The binder studied here covers a mostly helical surface of bacterial glutamyl-tRNA amidotransferase, where a few nonpolar side chains lie among many charged ones.

Target sequence: MSSPAFTNLQEDIKIAMKAKEMDKLTALRTLLAQIKDATINAGREPTDADVAAVVAKAIKQRRESVEQFRQGGREDLAQKEENEIAVFTKYQPQQLDQAGIEELVRKCIAETGAAGKKDMGKVMQALMPHVKGRADGKLVNQIVNTLLGS

The starting design, a 69-residue minibinder: SKREELRIFTALANRVYDALEKEIEREVERASDLLSEEVFEDIRSELQWALRRALAEALKSFRERLARR

In silico complex, binder last:
Amino acid sequence: MSSPAFTNLQEDIKIAMKAKEMDKLTALRTLLAQIKDATINAGREPTDADVAAVVAKAIKQRRESVEQFRQGGREDLAQKEENEIAVFTKYQPQQLDQAGIEELVRKCIAETGAAGKKDMGKVMQALMPHVKGRADGKLVNQIVNTLLGS
Amino acid sequence: SKREELRIFTALANRVYDALEKEIEREVERASDLLSEEVFEDIRSELQWALRRALAEALKSFRERLARR
Repeated sequence: MSSPAFTNLQEDIKIAMKAKEMDKLTALRTLLAQIKDATINAGREPTDADVAAVVAKAIKQRRESVEQFRQGGREDLAQKEENEIAVFTKYQPQQLDQAGIEELVRKCIAETGAAGKKDMGKVMQALMPHVKGRADGKLVNQIVNTLLGS
Repeated sequence: SKREELRIFTALANRVYDALEKEIEREVERASDLLSEEVFEDIRSELQWALRRALAEALKSFRERLARR
């Protein structure tokens, strides 16, 4: 079963090719290659988590390049990097704030029937597909502990 | 001065980058008859990204070395 994020990237490559958006196409193909490289030894299709990790790294590398190019008087190259960041941001999973995490945790508690700390594993199992790559694990754990109480 | 050394290195690195970018475009154009469109664009994209990253890293590295002197 393939990753929706990976499938969307492949579809967007086709759309960019048809629209003749060549700079966007170049950026998306680079991202695709990096995802494939990151998963070549896994023996399976990329997951949404694989995509999220590669996207985060790609954005970070480009932000560092923007700084170097601007200090080096290459605004043209800095802008090229910024344009690629804008393209890649579409594939970055939306990060959950505390309120968003709390809402998801409450839903998972309700769905699992969790009543207390004994049910932590049950809640975490139900929650992980929704928060993986989207939230800080420490914050998620803190919120689950709080809402399950003592 | 360190500022002048940085300026000179930056100018040289930028000139080398521009020369290499033009050479990549020339060589990719020469190969256009030999490869499928898909393979051609993958090679072009890989080379362009590698070159931009090399320039950014060279500028960073030189700046860091000057800061330590």

The binder's first helix lies against target G72, R74 and L77, while its second runs from target R29 past F69 to Q71. Each trial edits the best design so far, called the baseline. No experiments stand behind these structures or binding outcomes; all are computed predictions.

## Trial 1: Positions 53, 59 and 63

How would you describe the impact of R53→Y/L59→I/R63→Y on binding?

Prediction: Negative, most likely. I59 gains packing against target Q68, but Y63 loses the arginine's hydrogen bonds to target Q68 and Q71, and the binder's K60 backbone loses its bond to that same Q68. The added packing probably cannot repay these losses.

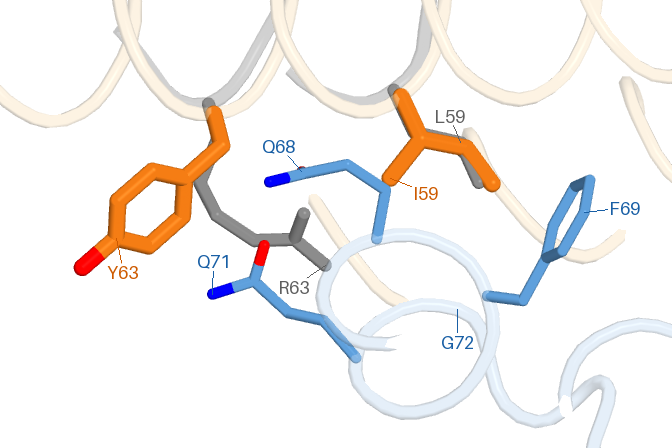
R63→Y/L59→I, with old side chains in gray, new ones in orange, and target Q68, F69, Q71 and G72 in blue. In every panel, a dashed line is a polar contact in that particular model; a bond that most other predictions lack is treated as absent in the text.

## Trial 2: Positions 14 and 52

In which direction does N14→W/R52→H push binding?

Prediction: Sharply downward. No reliable bound structure emerges. In the baseline, N14 hydrogen-bonds to the target's G72 backbone, and R52 forms salt bridges with target E81 and E84. Histidine, shorter and mostly neutral, seems unlikely to keep those bridges, though the bulky tryptophan may share the blame.

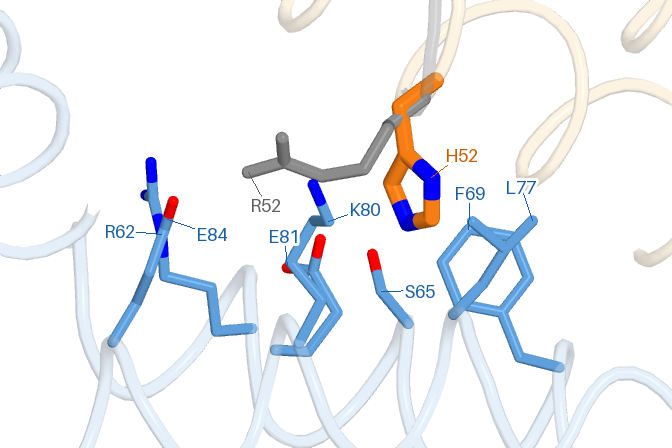
R52→H, laid onto the earlier pose, near target K80, E81 and E84.

## Trial 3: Positions 48, 55 and 63

What does Q48→M/L55→F/R63→L do to binding?

Prediction: It greatly weakens binding, and the binder cannot be placed with confidence. Q48 only grazes the target in the baseline, so likelier causes are a larger residue at 55 crowding target F69, or L63 being unable to hydrogen-bond to target Q68 and Q71.

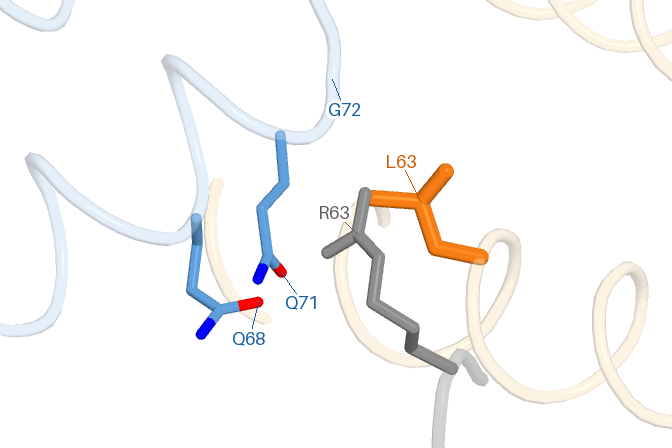
R63→L beside target Q68, Q71 and G72.

## Trial 4: Positions 52 and 56

If R52→D/A56→V went into the binder, would the complex be more or less stable?

Prediction: Less stable. D52 pairs with target K80, but gives up two salt bridges and puts negative charge beside target E81, a plausible cost. Meanwhile, V56 reaches target Q68 and binder K60 loses hold of it.

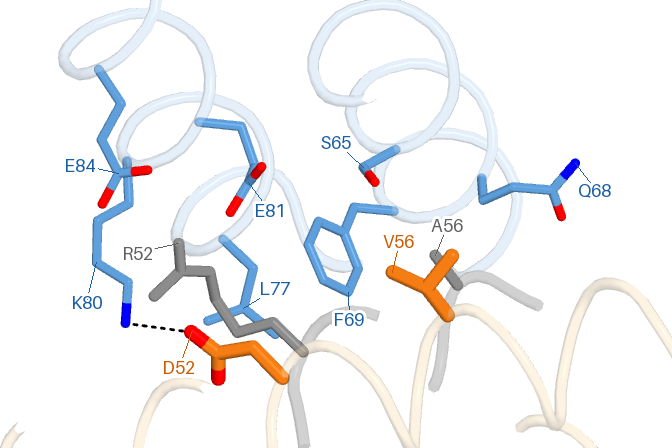
R52→D/A56→V among target Q68, F69, K80, E81 and E84.

## Trial 5: Positions 14 and 17

With N14→F/Y17→H, is binding tightened or loosened?

Prediction: Tightened, by the look of it. F14 trades a hydrogen bond for packing across target F69, G72, R74 and L77, while H17 keeps the tyrosine's contact with target L77. Binder E21 also gains a salt bridge to target K80, and binder L59 reaches target F69. A flat, nonpolar ring at 14 plausibly suits this patch, although the edits are not tested separately. Both enter the baseline.

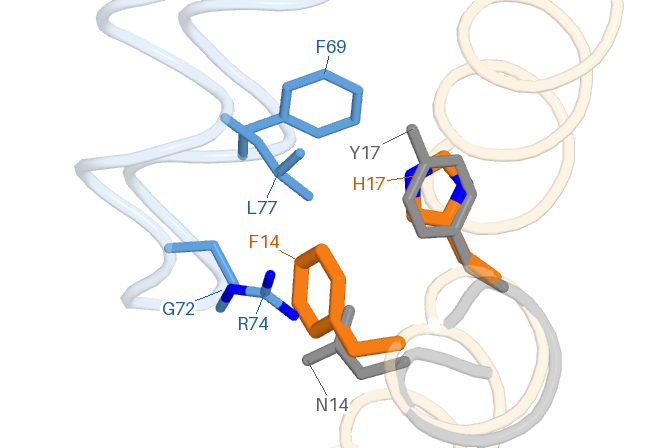
N14→F/Y17→H against target F69, G72, R74 and L77.

## Trial 6: Positions 18, 21 and 42

What is the impact of D18→E/E21→G/D42→A on binding?

Prediction: Strongly negative, most likely. E18 keeps the salt bridge to target R74, but G21 loses target K80, A42 and E38 lose target R29, and H17 leaves target L77. The losses probably add up, and glycine may also loosen the first helix.

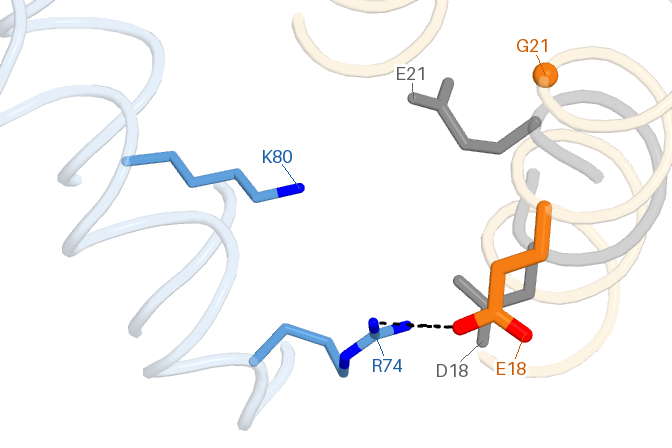
D18→E/E21→G beside target R74 and K80.

## Trial 7: Positions 14 and 21

Which way does F14→L/E21→R push binding?

Prediction: Steeply downward, with no dependable pose to inspect. Leucine may cover less of the patch around target F69 than the ring does, and R21 puts a positive charge where glutamate pairs with target K80. Either could be responsible.

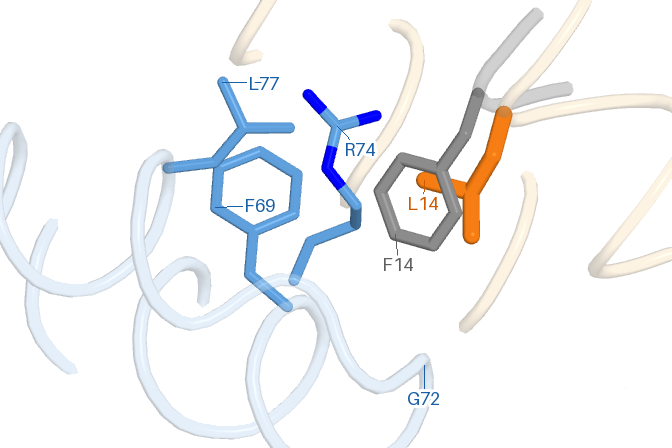
F14→L beside target F69, G72, R74 and L77.

## Trial 8: Positions 18 and 56

What does D18→E/A56→E do to binding?

Prediction: Nothing notable; binding holds steady. E18 now only brushes target R74, and E56 makes little of the alanine's contact with target S65 and F69. Binder E21 switches its salt bridge from target K80 to R74, which may compensate. The baseline stays.

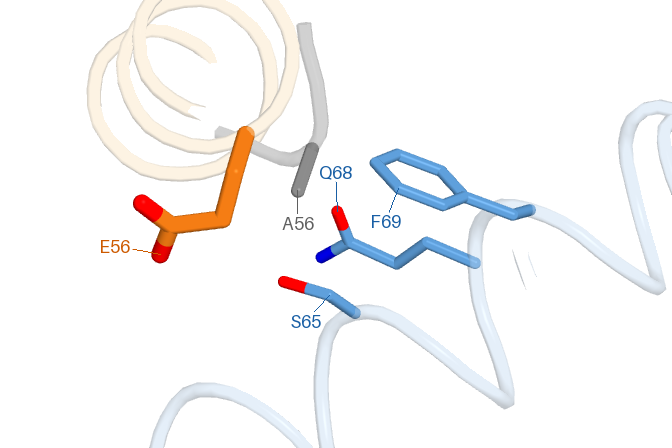
A56→E near target S65, Q68 and F69.

## Trial 9: Positions 14 and 41

Would F14→A/E41→P make the complex more or less stable?

Prediction: Far less stable, and the binder's placement becomes uncertain. Alanine is probably too small to span target F69 and L77 as F14 does. Proline replaces a residue resting on target M22 and tends to break helices, so both edits are suspects.

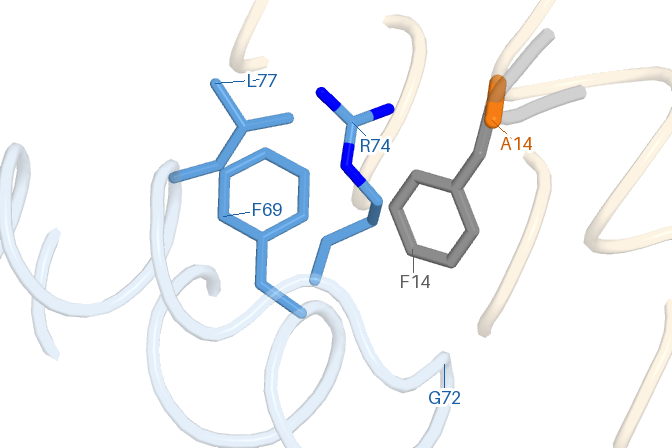
F14→A beside target F69, G72, R74 and L77.

## Trial 10: Positions 14 and 49

Does F14→N/W49→Y tighten or loosen binding?

Prediction: It appears to loosen it. N14 recovers its hydrogen bond to the target's G72 backbone but lacks the ring's packing on target F69 and L77. Y49 rests on target R62 as the tryptophan does, so position 14 seems the likelier cause.

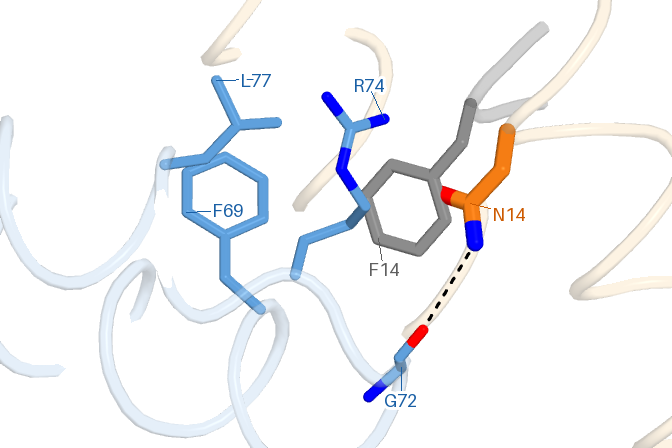
F14→N near target F69, G72, R74 and L77.

## Trial 11: Positions 14 and 41

How would you describe the effect of F14→N/E41→L on binding?

Prediction: Negative, most likely. L41 preserves the contact with target M22, while N14 retains only target R74. As in the previous trial, binder L59 also leaves target F69, suggesting that F14 helps seat the second helix.

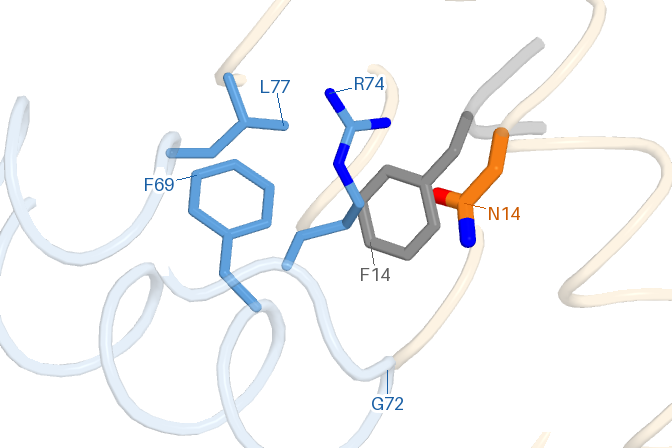
F14→N with target F69, G72, R74 and L77.

## Trial 12: Positions 18, 38 and 41

In which direction does D18→G/E38→L/E41→K push binding?

Prediction: Far downward, leaving no trustworthy pose. The edits remove the acids that pair with target R74 and R29, and put a lysine near target M22. Losing salt bridges on both helices at once may be too much.

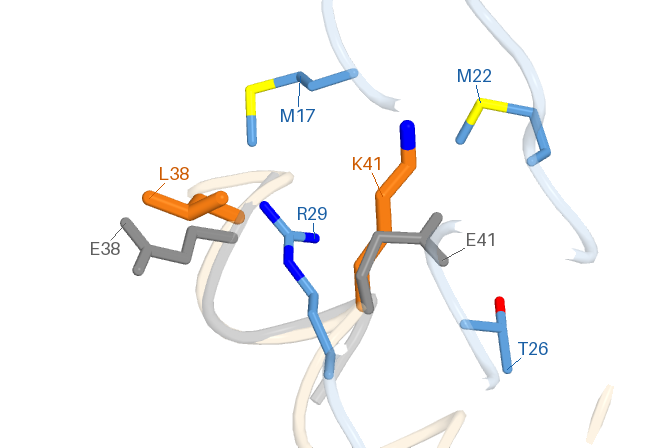
E38→L/E41→K near target M22, T26 and R29.

## Trial 13: Positions 41, 49 and 55

What does E41→R/W49→Y/L55→H do to binding?

Prediction: It weakens binding. R41 still touches target M22, and Y49 adds a hydrogen bond to target Q61, but H55 loses the leucine's contact with target F69. A polar residue plausibly suits that nonpolar ring less well, though the other edits may contribute.

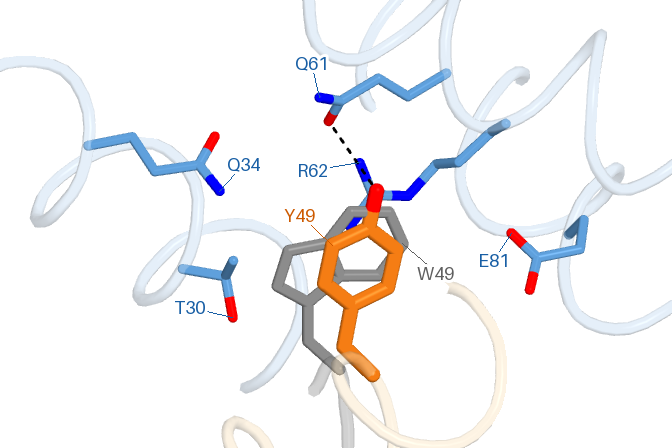
W49→Y among target T30, Q61 and R62.

## Trial 14: Positions 42 and 57

If D42→L/E57→R went into the binder, would the complex be more or less stable?

Prediction: More stable. L42 exchanges a salt bridge with target R29 for packing against target M22, and binder E38 shifts from target R29 to K20 and M22. Leucine against methionine is a natural nonpolar match and may explain the gain. Position 57 makes no lasting contact either way, though its charge reversal could matter. Both edits carry forward.

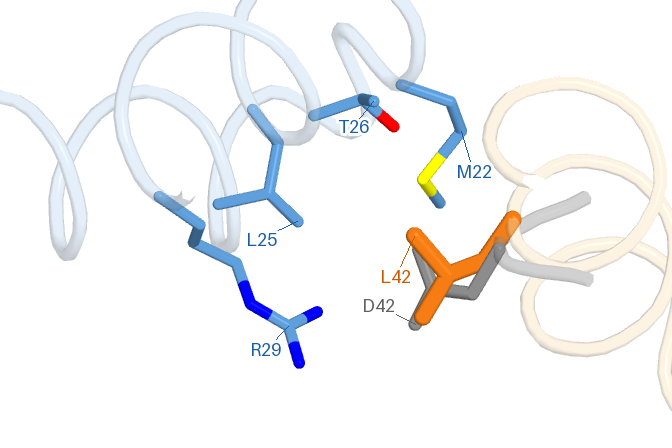
D42→L, with the old binder laid onto the new pose, near target M22, L25, T26 and R29.

## Trial 15: Positions 17, 56 and 59

With H17→G/A56→I/L59→I, is binding tightened or loosened?

Prediction: Greatly loosened, it seems, and no clear pose emerges. Glycine removes the side chain touching target L77, while two isoleucines, branched close to the backbone, may fit awkwardly around target Q68 and F69.

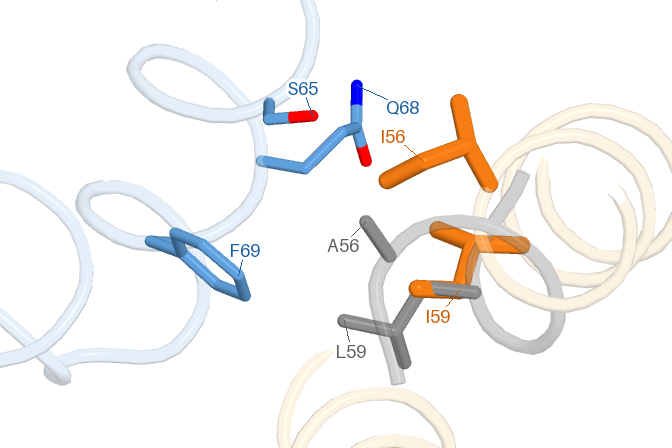
A56→I/L59→I beside target S65, Q68 and F69.

## Trial 16: Positions 14, 42 and 49

What is the impact of F14→N/L42→D/W49→Y on binding?

Prediction: Strongly negative, most likely, and the binder shifts. N14 gives up target F69 and L77, D42 leaves target M22 for R29, and Y49 hydrogen-bonds to target Q61 instead of E84. The new polar contacts apparently cannot replace the lost packing.

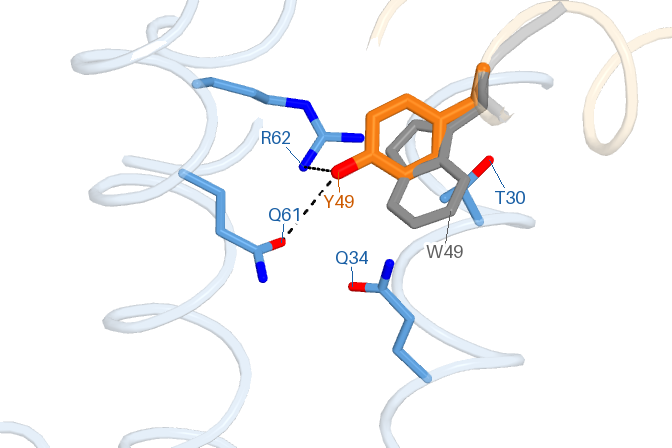
W49→Y, with the old binder laid onto the new pose, near target T30, Q61 and R62.

## Trial 17: Positions 8 and 38

Which way does I8→V/E38→D push binding?

Prediction: Nowhere; it stays about the same. Position 8 has no persistent contact with the target, and the shorter D38 still pairs with target K20 and touches target M22. Neither edit is kept.

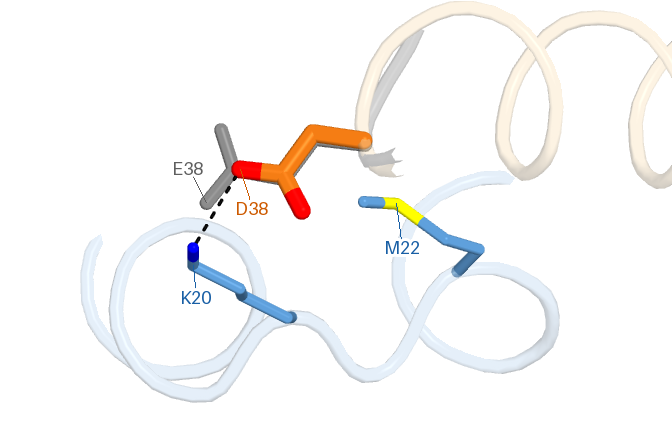
E38→D beside target K20 and M22.

## Trial 18: Positions 30, 38 and 41

What does R30→K/E38→G/E41→R do to binding?

Prediction: It strengthens binding. G38 loses the salt bridge to target K20, but R41 hydrogen-bonds to that residue's backbone, whereas E41 only skims target M22. Position 30 stays out of contact. The new bond may help, though the contacts do not fully explain the gain. All three edits are kept.

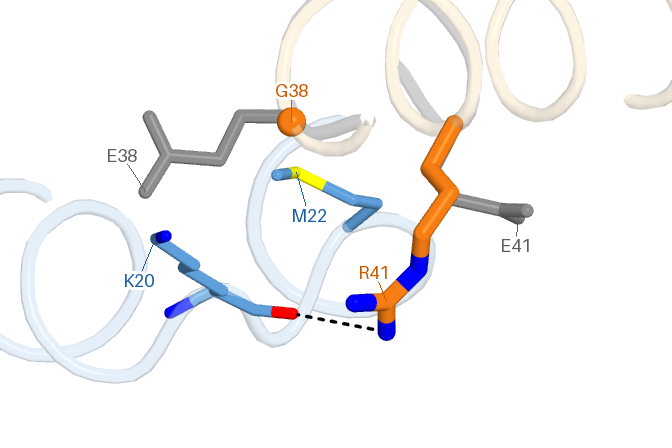
E38→G/E41→R beside target K20 and M22.

## What this target wants

The best design comes from trial 18 and is predicted to bind far better than the start. It carries N14→F/Y17→H/R30→K/E38→G/E41→R/D42→L/E57→R.

Final sequence: SKREELRIFTALAFRVHDALEKEIEREVEKASDLLSEGVFRLIRSELQWALRRALARALKSFRERLARR

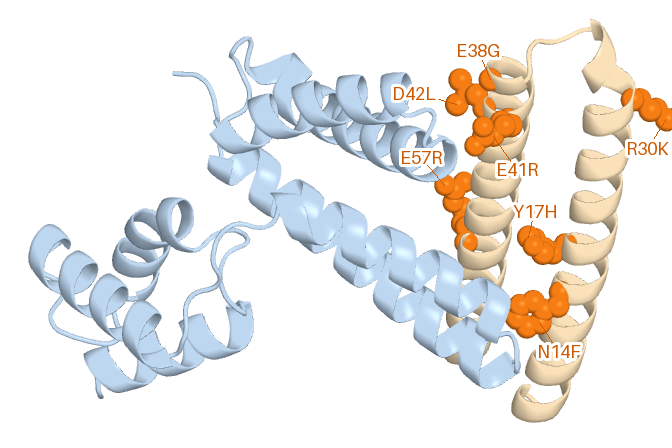
The final complex, with the target in pale blue, the binder in pale orange, and side chains that differ from the start as orange spheres.

The predictions favor covering two nonpolar spots. Around target F69 and L77, they favor phenylalanine at binder position 14, supported by a ring at 17 and leucines at 55 and 59. At target M22, they favor leucine at 42, with the neighboring R41 reaching the target's K20 backbone. Between the spots, the binder's W49 lies on target T26 and T30.

Matched polar contacts complete the modelled interface: acids at 18 and 21 for target R74 and K80, arginines at 52 and 53 for target E81 and E84, and arginine at 63 for target Q71.

Because every trial combines edits, advice on single positions is an inference. Still, the predictions argue against replacing F14 with something smaller, swapping W49 for tyrosine, giving up R52 or R63, or placing glycine at 17, 18 or 21 or proline at 41. Binder position 38 is more forgiving once L42 is present, accepting aspartate or, alongside R41, even glycine.